# Editing an antibody Fv against a CoA-binding protein

The target, a CoA-binding protein from the FCB group (possibly a single domain of it): MNLSKYQNESVIRRLLNESKTIAVYGASNKIWRTSHNICKFLLEVGYEMIPVNPKYDEVLGVKCYPTLSDIETQIDIVDVFRHPSEVIPIAEEAVQIGAKSIWFQESVINEAAAEIASSCGLDVIMDRCILKEYNFLIN

The starting antibody Fv: VH: EVQLQESGPGLVKPGGSLSLSCAASGFTFSKNDMSWVRQTPERGLEWVAYIGDGGGPTYAPSTVKGRFTVSRDNAKNTLYLQMNSLTSEDTAVYYCAAIGEGSRLRLDYWGQGTLVTVSS VL: DIQMTQSPASLSASVGDRVTITCRASENIKKHLAWYQQKPGKSPKLLVYNADSLKEGVPSRFSGSGSGTDFSLTISSLQPEDFATYYCQHNYRLPLTFGSGTKLEIK

Predicted starting complex, target first:
Amino acid sequence: MNLSKYQNESVIRRLLNESKTIAVYGASNKIWRTSHNICKFLLEVGYEMIPVNPKYDEVLGVKCYPTLSDIETQIDIVDVFRHPSEVIPIAEEAVQIGAKSIWFQESVINEAAAEIASSCGLDVIMDRCILKEYNFLIN
Amino acid sequence: EVQLQESGPGLVKPGGSLSLSCAASGFTFSKNDMSWVRQTPERGLEWVAYIGDGGGPTYAPSTVKGRFTVSRDNAKNTLYLQMNSLTSEDTAVYYCAAIGEGSRLRLDYWGQGTLVTVSS
Amino acid sequence: DIQMTQSPASLSASVGDRVTITCRASENIKKHLAWYQQKPGKSPKLLVYNADSLKEGVPSRFSGSGSGTDFSLTISSLQPEDFATYYCQHNYRLPLTFGSGTKLEIK
């Protein structure tokens, strides 16, 4: 598998500059979790962060949804913090709700999931930290 | 005022192709996801294509997948539907529809419709 | 795919009547349901979204209700301009599907 096709700098820069809404799949209220820190970061830099996790009613004061399909607004980026073995259904749901892109965080590597999304025209980022990319490319 | 105007009516023989266009005005076209919906004789409404505001993602139901291709030109405020391998079952009124800005998969605004007839 | 079953297929009523049209989804779509009105020779017009929210400019005699799988549209006092075909549609996920329609006719 060639990861570089899911790590194109111009695509990443466009996504970070043009996106408004980011759904964080696997958001957590546990402050030691990376997904919690990323949710906090996304709010700080001005994105509309939408947490998705069936365990919680809210994260960082924002309404949390059990699934992507439960979100009522358009989603620009689906940011995924789940084990690689769990992400194919997430990619399928992102397609089914008309999300614009899916971003698999660091170590979340699944080519079948990436191909499901990319074959429908979603932008796909894989094995990259959205916070690190923002700080490197935008700041 | 939102306005969506489909290209004029078309007559095509079975097996043929036809391209529809939809001119948009009165809103920022590039901020709205778009859809095509058809209404067939003796049937109700059938969704046939979805395209995101940037030209992707795209989706079509199995009834037309591989035969119908949706595209858009945001610089020209125009939505397109390329229809190939047409059969008499594709005879319908075709509507251009806009999904409201920020809403998800909700068809807020509709064009007036254009009749496509597939007949020998 | 989510199937939308709409009933009745047609309904005759008089001006001033209260009418209720129903729509059933083949699976739980929460409140992701819209209602459209279509008059002859015209395109559909959105009336209700999110099951029970009226689109701006829609008369208050229209109301939507329901969640999960069972939904209804009610017109509390029918007016001459309300004679049309009504469609439900889910927007829970792709593919989008519509009910088969209910034609509301003058008695």

Numbering runs sequentially along each chain. Binder residues are marked heavy or light, and unmarked residues belong to the target. All structures here are computed, so every effect on binding is a prediction rather than a measurement.

The site spans target residues T67 to Q74, V95 to K100 and C120 to L122, a mixture of helix and loop. At the start, heavy D33 forms a salt bridge with K100, and light K30 forms one with D70. Heavy CDR-H2 lies across V95, G98, K100 and C120 to L122, while CDR-H3 reaches S69, I71, T73, Q74 and I97. Light CDR-L3 rests on S69 and Q96. Each mutant is made from, and compared with, the best design so far, called the incumbent.

## 1. Heavy R104S, light Y92K

This mutant is predicted to impair binding severely. In the incumbent, heavy R104 hydrogen-bonds to the target backbone at S69 and I71 and lies against T73 and I97, while light Y92 rests on S69. The mutant yields no reliable complex. Serine is probably too short to replace arginine, though the lost aromatic ring may also matter.

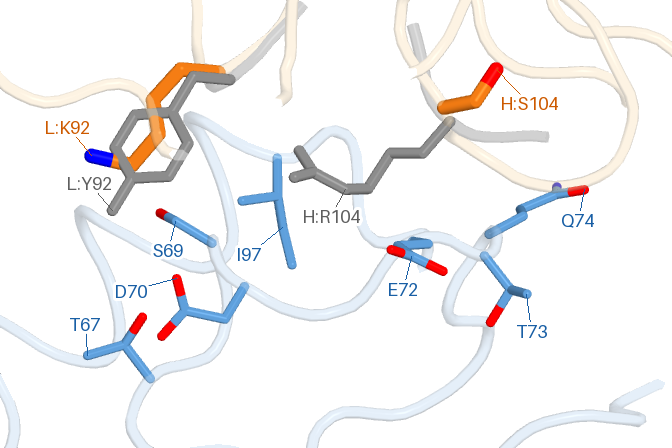
Heavy R104S and light Y92K, overlaid on the earlier design's pose near target S69, T73 and I97, with old side chains gray, new ones orange and target residues blue. In every panel, a dashed line is a polar contact in that particular model; a bond that most other predictions lack is treated as absent in the text.

## 2. Heavy P57F, heavy G102A, light L94I

Together these edits are expected to hurt badly. Heavy P57 sits against target K100, G121 and L122, while heavy G102 and light L94 make backbone hydrogen bonds with Q74 and Q96, respectively. The mutant cannot be placed with confidence, so any of these sites could be responsible.

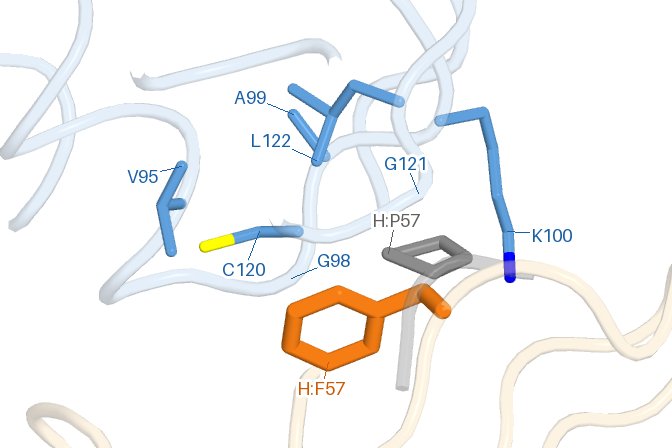
Heavy P57F beside target K100, G121 and L122.

## 3. Heavy D53H, light Y92N

The pair is predicted to be very harmful. Heavy D53 only grazes target K100, and light Y92 covers S69. Removing an acid near a lysine, or a ring from S69, could be costly, but the mutant has no dependable pose in which to check.

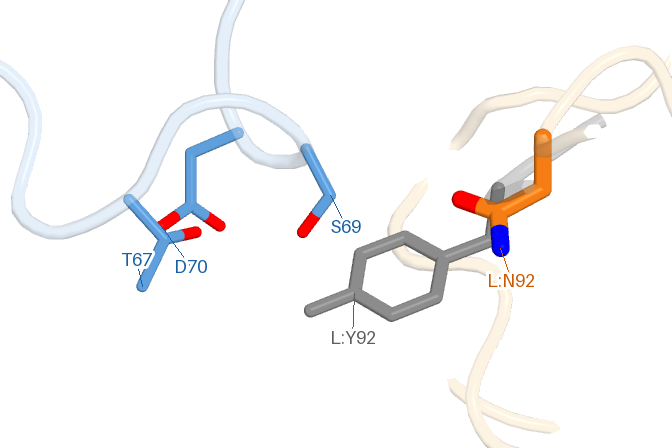
Light Y92N near target T67, S69 and D70.

## 4. Heavy S103A, light L94K

These edits are predicted to impair binding greatly. Heavy S103 hardly meets target Q74, whereas light L94 lies against Q96 and bonds to its backbone. A charged lysine may be a poor substitute for that nonpolar contact, although the mutant's placement is too uncertain to show it.

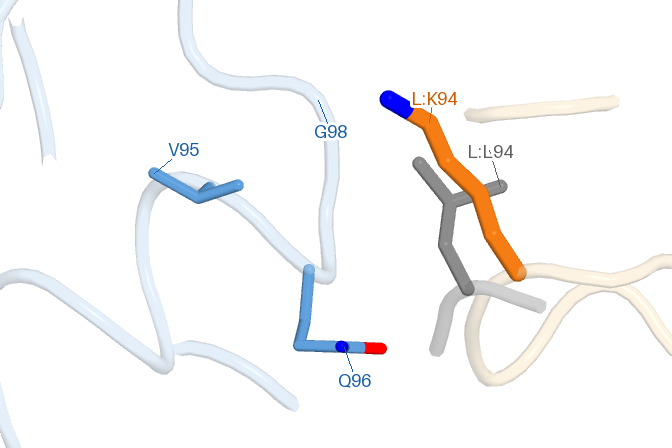
Light L94K near target V95, Q96 and G98.

## 5. Heavy D33E, heavy P57Q, light Y92Q

This combination is expected to hurt a great deal. It lengthens the acid paired with target K100 and puts flexible amides in place of the rings resting on the G121 loop and S69. No convincing complex emerges, and the effects cannot be separated.

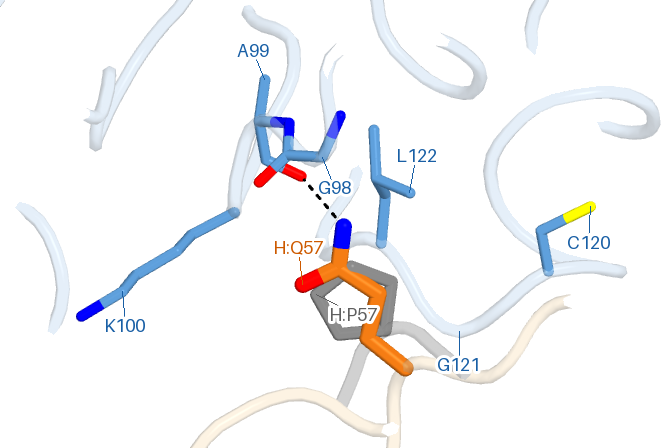
Heavy P57Q beside target K100, G121 and L122.

## 6. Heavy G102A, light R93K

The mutant is predicted to be harmful. Heavy G102 makes a backbone hydrogen bond with target Q74, but the alanine merely brushes T73 and Q74. Light K93 lies against Q96 just as the arginine does. The missing hydrogen bond is the likelier cause, though neither edit is tested alone.

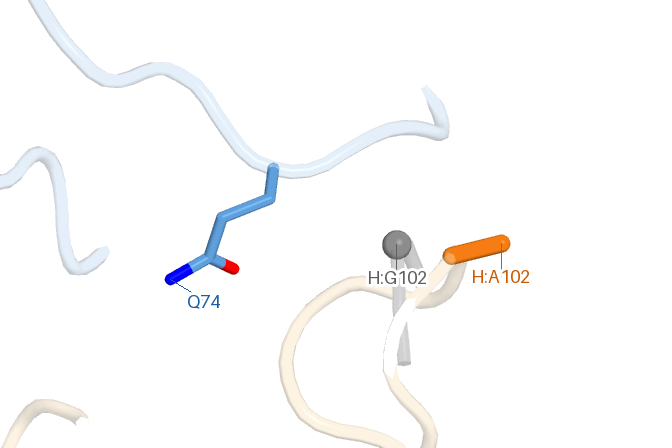
Heavy G102A next to target Q74.

## 7. Heavy D33A, light Y92F

These edits are expected to hurt. Alanine at heavy 33 gives up the salt bridge with target K100 and finds no lasting contact, and heavy P57 also loses touch with K100. Light F92 keeps the tyrosine's contact with S69, which points toward the lost charge pair as the main cost.

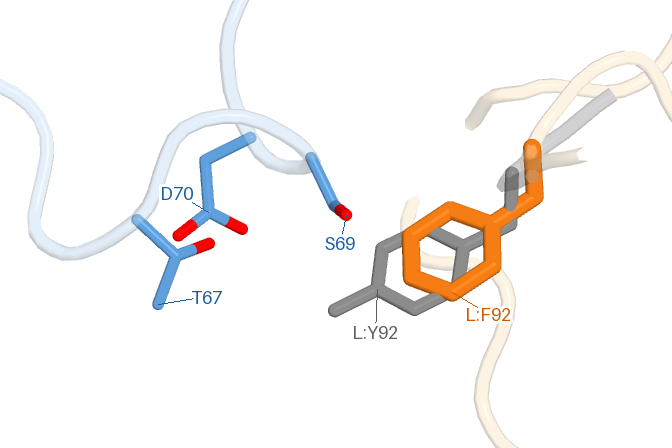
Light Y92F near target T67, S69 and D70.

## 8. Heavy D53S, heavy T58V, light Y92Q

A large predicted impairment follows from these edits. They remove an acid near target K100, alter a residue whose backbone bonds with C120, and take the ring off S69. With no trustworthy pose for the mutant, the cause stays open.

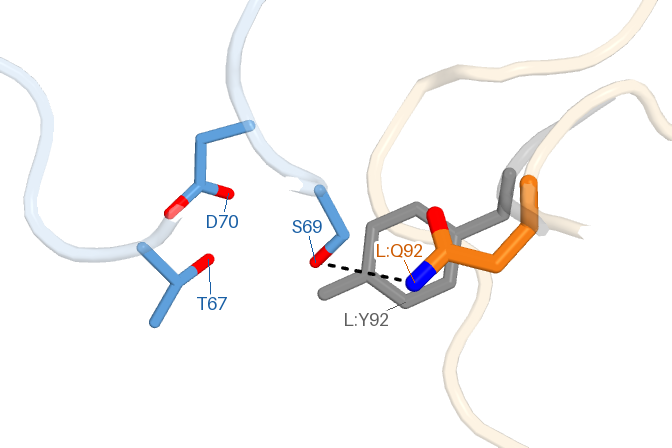
Light Y92Q near target T67, S69 and D70.

## 9. Heavy P57N, light Y92F

This pair is predicted to be highly harmful. The incumbent's contacts at target K100, G121, L122 and S69 give way to an uncertain placement. Since light F92 sits normally in mutant 7, suspicion falls on heavy P57N. Proline's rigid ring may hold CDR-H2 in a shape that fits the target.

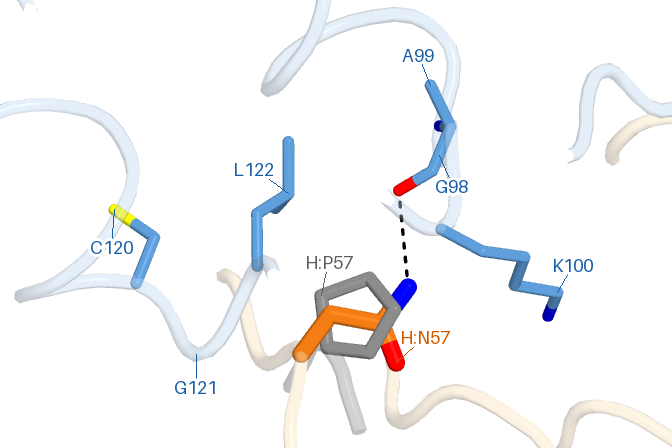
Heavy P57N beside target K100, G121 and L122.

## 10. Heavy S103A, light L94W

These edits are predicted to improve binding, and the mutant becomes the incumbent. Heavy A103, like the serine, scarcely reaches target Q74. Light W94 keeps the leucine's contacts with Q96, extends over G98 and adds a hydrogen bond to the V95 backbone, plausibly through its indole NH. Mutant 4 differs only in having lysine here, so the choice at light 94 matters greatly.

The surroundings shift too. Heavy R104 gains contact with E72, and light H32 bonds to the S69 backbone. Heavy Y50 no longer lies against G98, heavy L105 leaves I97, and heavy T58 loses its bond to C120.

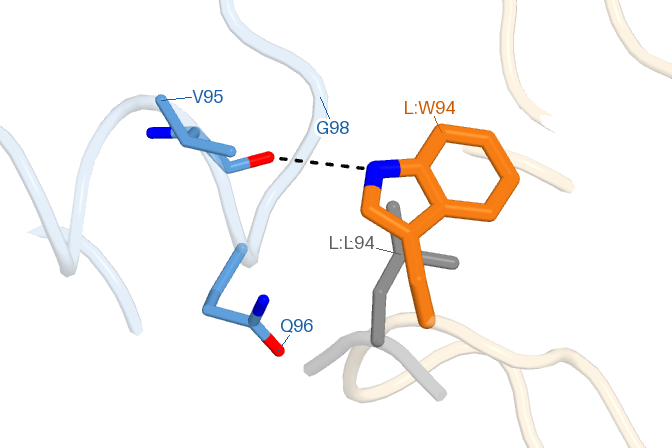
Light L94W near target V95, Q96 and G98.

## 11. Heavy D33Y, heavy P57Q

The mutant is expected to hurt binding substantially. In the new incumbent, heavy D33 both hydrogen-bonds to target Q74 and pairs with K100. Tyrosine bonds to and rests on Q74 but cannot form the salt bridge. Heavy Q57 bonds to the A99 backbone and keeps L122, yet leaves K100 and G121. Light W94 also loses its bond to V95, and heavy Y59 and R104 shed contacts. The new interactions apparently do not repay these losses.

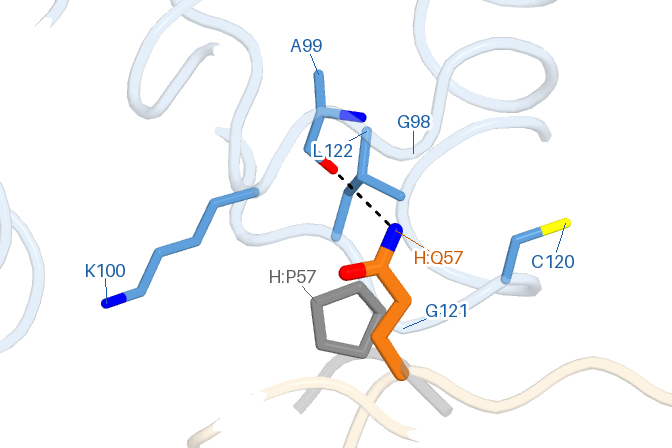
Heavy P57Q beside target A99, K100, G121 and L122.

## 12. Light K30R, light Y92F

This pair is predicted to be helpful, and both edits pass into the incumbent. Light R30 keeps the salt bridge with target D70, and light F92 still rests on S69, so the tyrosine hydroxyl seems dispensable. Arginine's broad charged group may suit the aspartate better, but the unchanged contacts do not explain the gain.

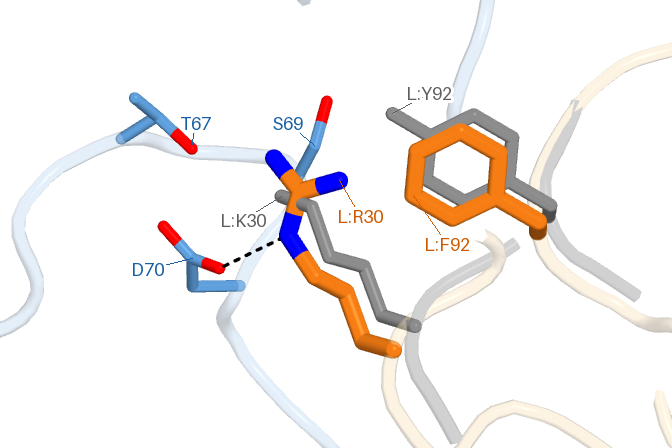
Light Y92F and light K30R near target T67, S69 and D70.

## 13. Heavy D33P, heavy G102N, heavy R104K

These edits are predicted to impair binding sharply. Heavy P33 loses both Q74 and K100 on the target. Heavy K104 retains I71, E72 and T73 but gives up the S69 hydrogen bond and the contact with I97, perhaps because lysine offers fewer donors and less surface than arginine. Heavy N102 preserves the backbone bond with Q74, so that bond does not require glycine. Light R30 settles against D70, evidently too little to compensate.

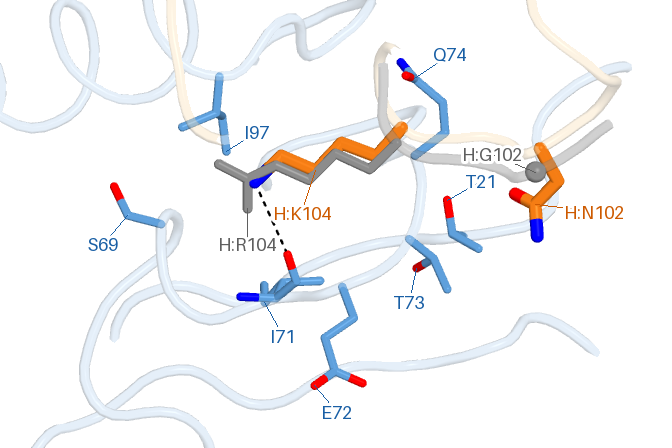
Heavy R104K and heavy G102N near target S69, I71, T73, Q74 and I97.

## 14. Heavy G56L, light F92W

The pair is expected to hurt considerably. Heavy G56 just skims target K100 and G121, whereas leucine lies against G121. Light W92 stays on S69, and heavy D33 loses its hydrogen bond to Q74. Added bulk at either position may strain the fit, but the contacts hardly account for so large a drop.

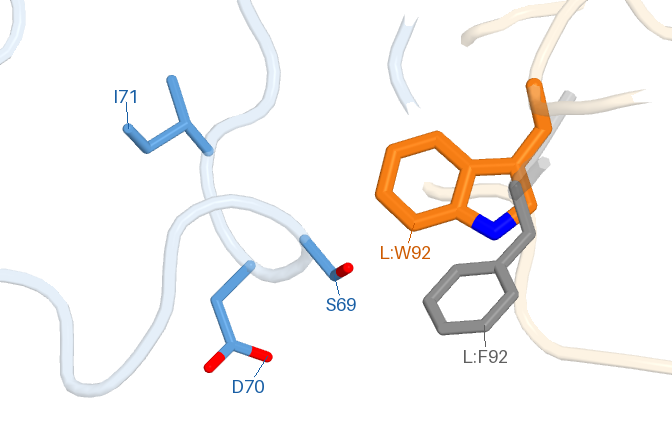
Light F92W near target S69, D70 and I71.

## 15. Heavy G56S, heavy Y59Q, light I29V

This mutant is expected to help and replaces the incumbent. Heavy S56 turns a marginal contact into a hydrogen bond with the target's G121 backbone. Heavy Q59 surrenders the tyrosine's hydrogen bond and contact with V95, only brushing V95 and C120. Light 29 has no persistent target contact before or after. The serine is a plausible source of the gain, though it is not isolated. Heavy D33 again loses its bond to Q74, which suggests that bond is optional.

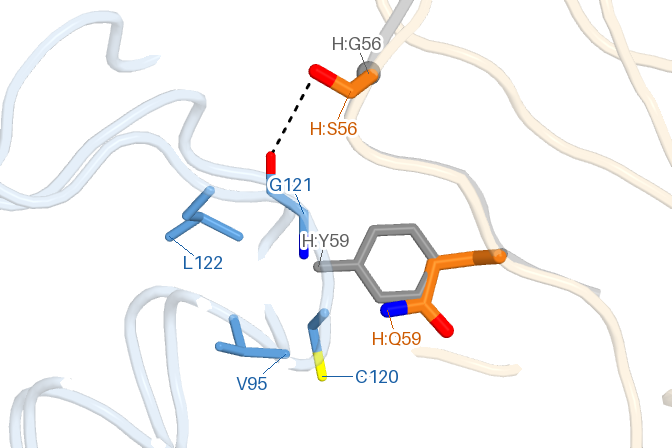
Heavy Y59Q and heavy G56S near target V95, C120, G121 and L122.

## What this target wants from a binder

Mutant 15 is the best design overall, with a confidently modeled interface and a large predicted improvement over the start. It carries heavy G56S, Y59Q and S103A, and light I29V, K30R, Y92F and L94W.

Its sequence: VH: EVQLQESGPGLVKPGGSLSLSCAASGFTFSKNDMSWVRQTPERGLEWVAYIGDGGSPTQAPSTVKGRFTVSRDNAKNTLYLQMNSLTSEDTAVYYCAAIGEGARLRLDYWGQGTLVTVSS VL: DIQMTQSPASLSASVGDRVTITCRASENVRKHLAWYQQKPGKSPKLLVYNADSLKEGVPSRFSGSGSGTDFSLTISSLQPEDFATYYCQHNFRWPLTFGSGTKLEIK

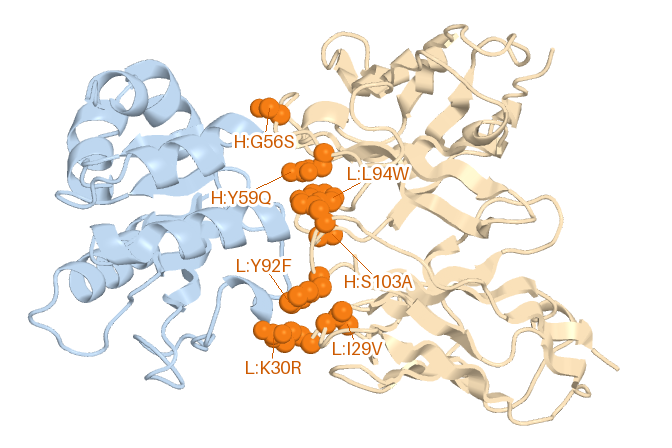
The whole final complex, with the target pale blue, the binder pale orange and side chains that differ from the start shown as orange spheres.

The predictions favor complementary charges at separate points on the site. Target K100 pairs with heavy D33 and, in the final model, heavy D53. Target D70 pairs with a basic residue at light 30, arginine in the best design.

They also favor side chains that cover the surface or bond to exposed backbone. Tryptophan at light 94 does both, across target V95, Q96 and G98. Light 92 appears to suit phenylalanine against S69, with light H32 and R93 supporting at S69, E72 and Q96. The G121 loop seems to suit a small hydrogen-bonding residue at heavy 56 beside proline at heavy 57. Heavy G102 holds the Q74 backbone, and heavy R104 lies across E72, T73 and I97, although its earlier hydrogen bonds are absent from the final model.

The predictions argue against replacing heavy D33, D53, P57, G102 or R104, against lysine at light 94 or a nonaromatic residue at light 92, and against combining bulkier residues at heavy 56 and light 92. Every mutant carries several edits, so these single-position preferences remain inferences.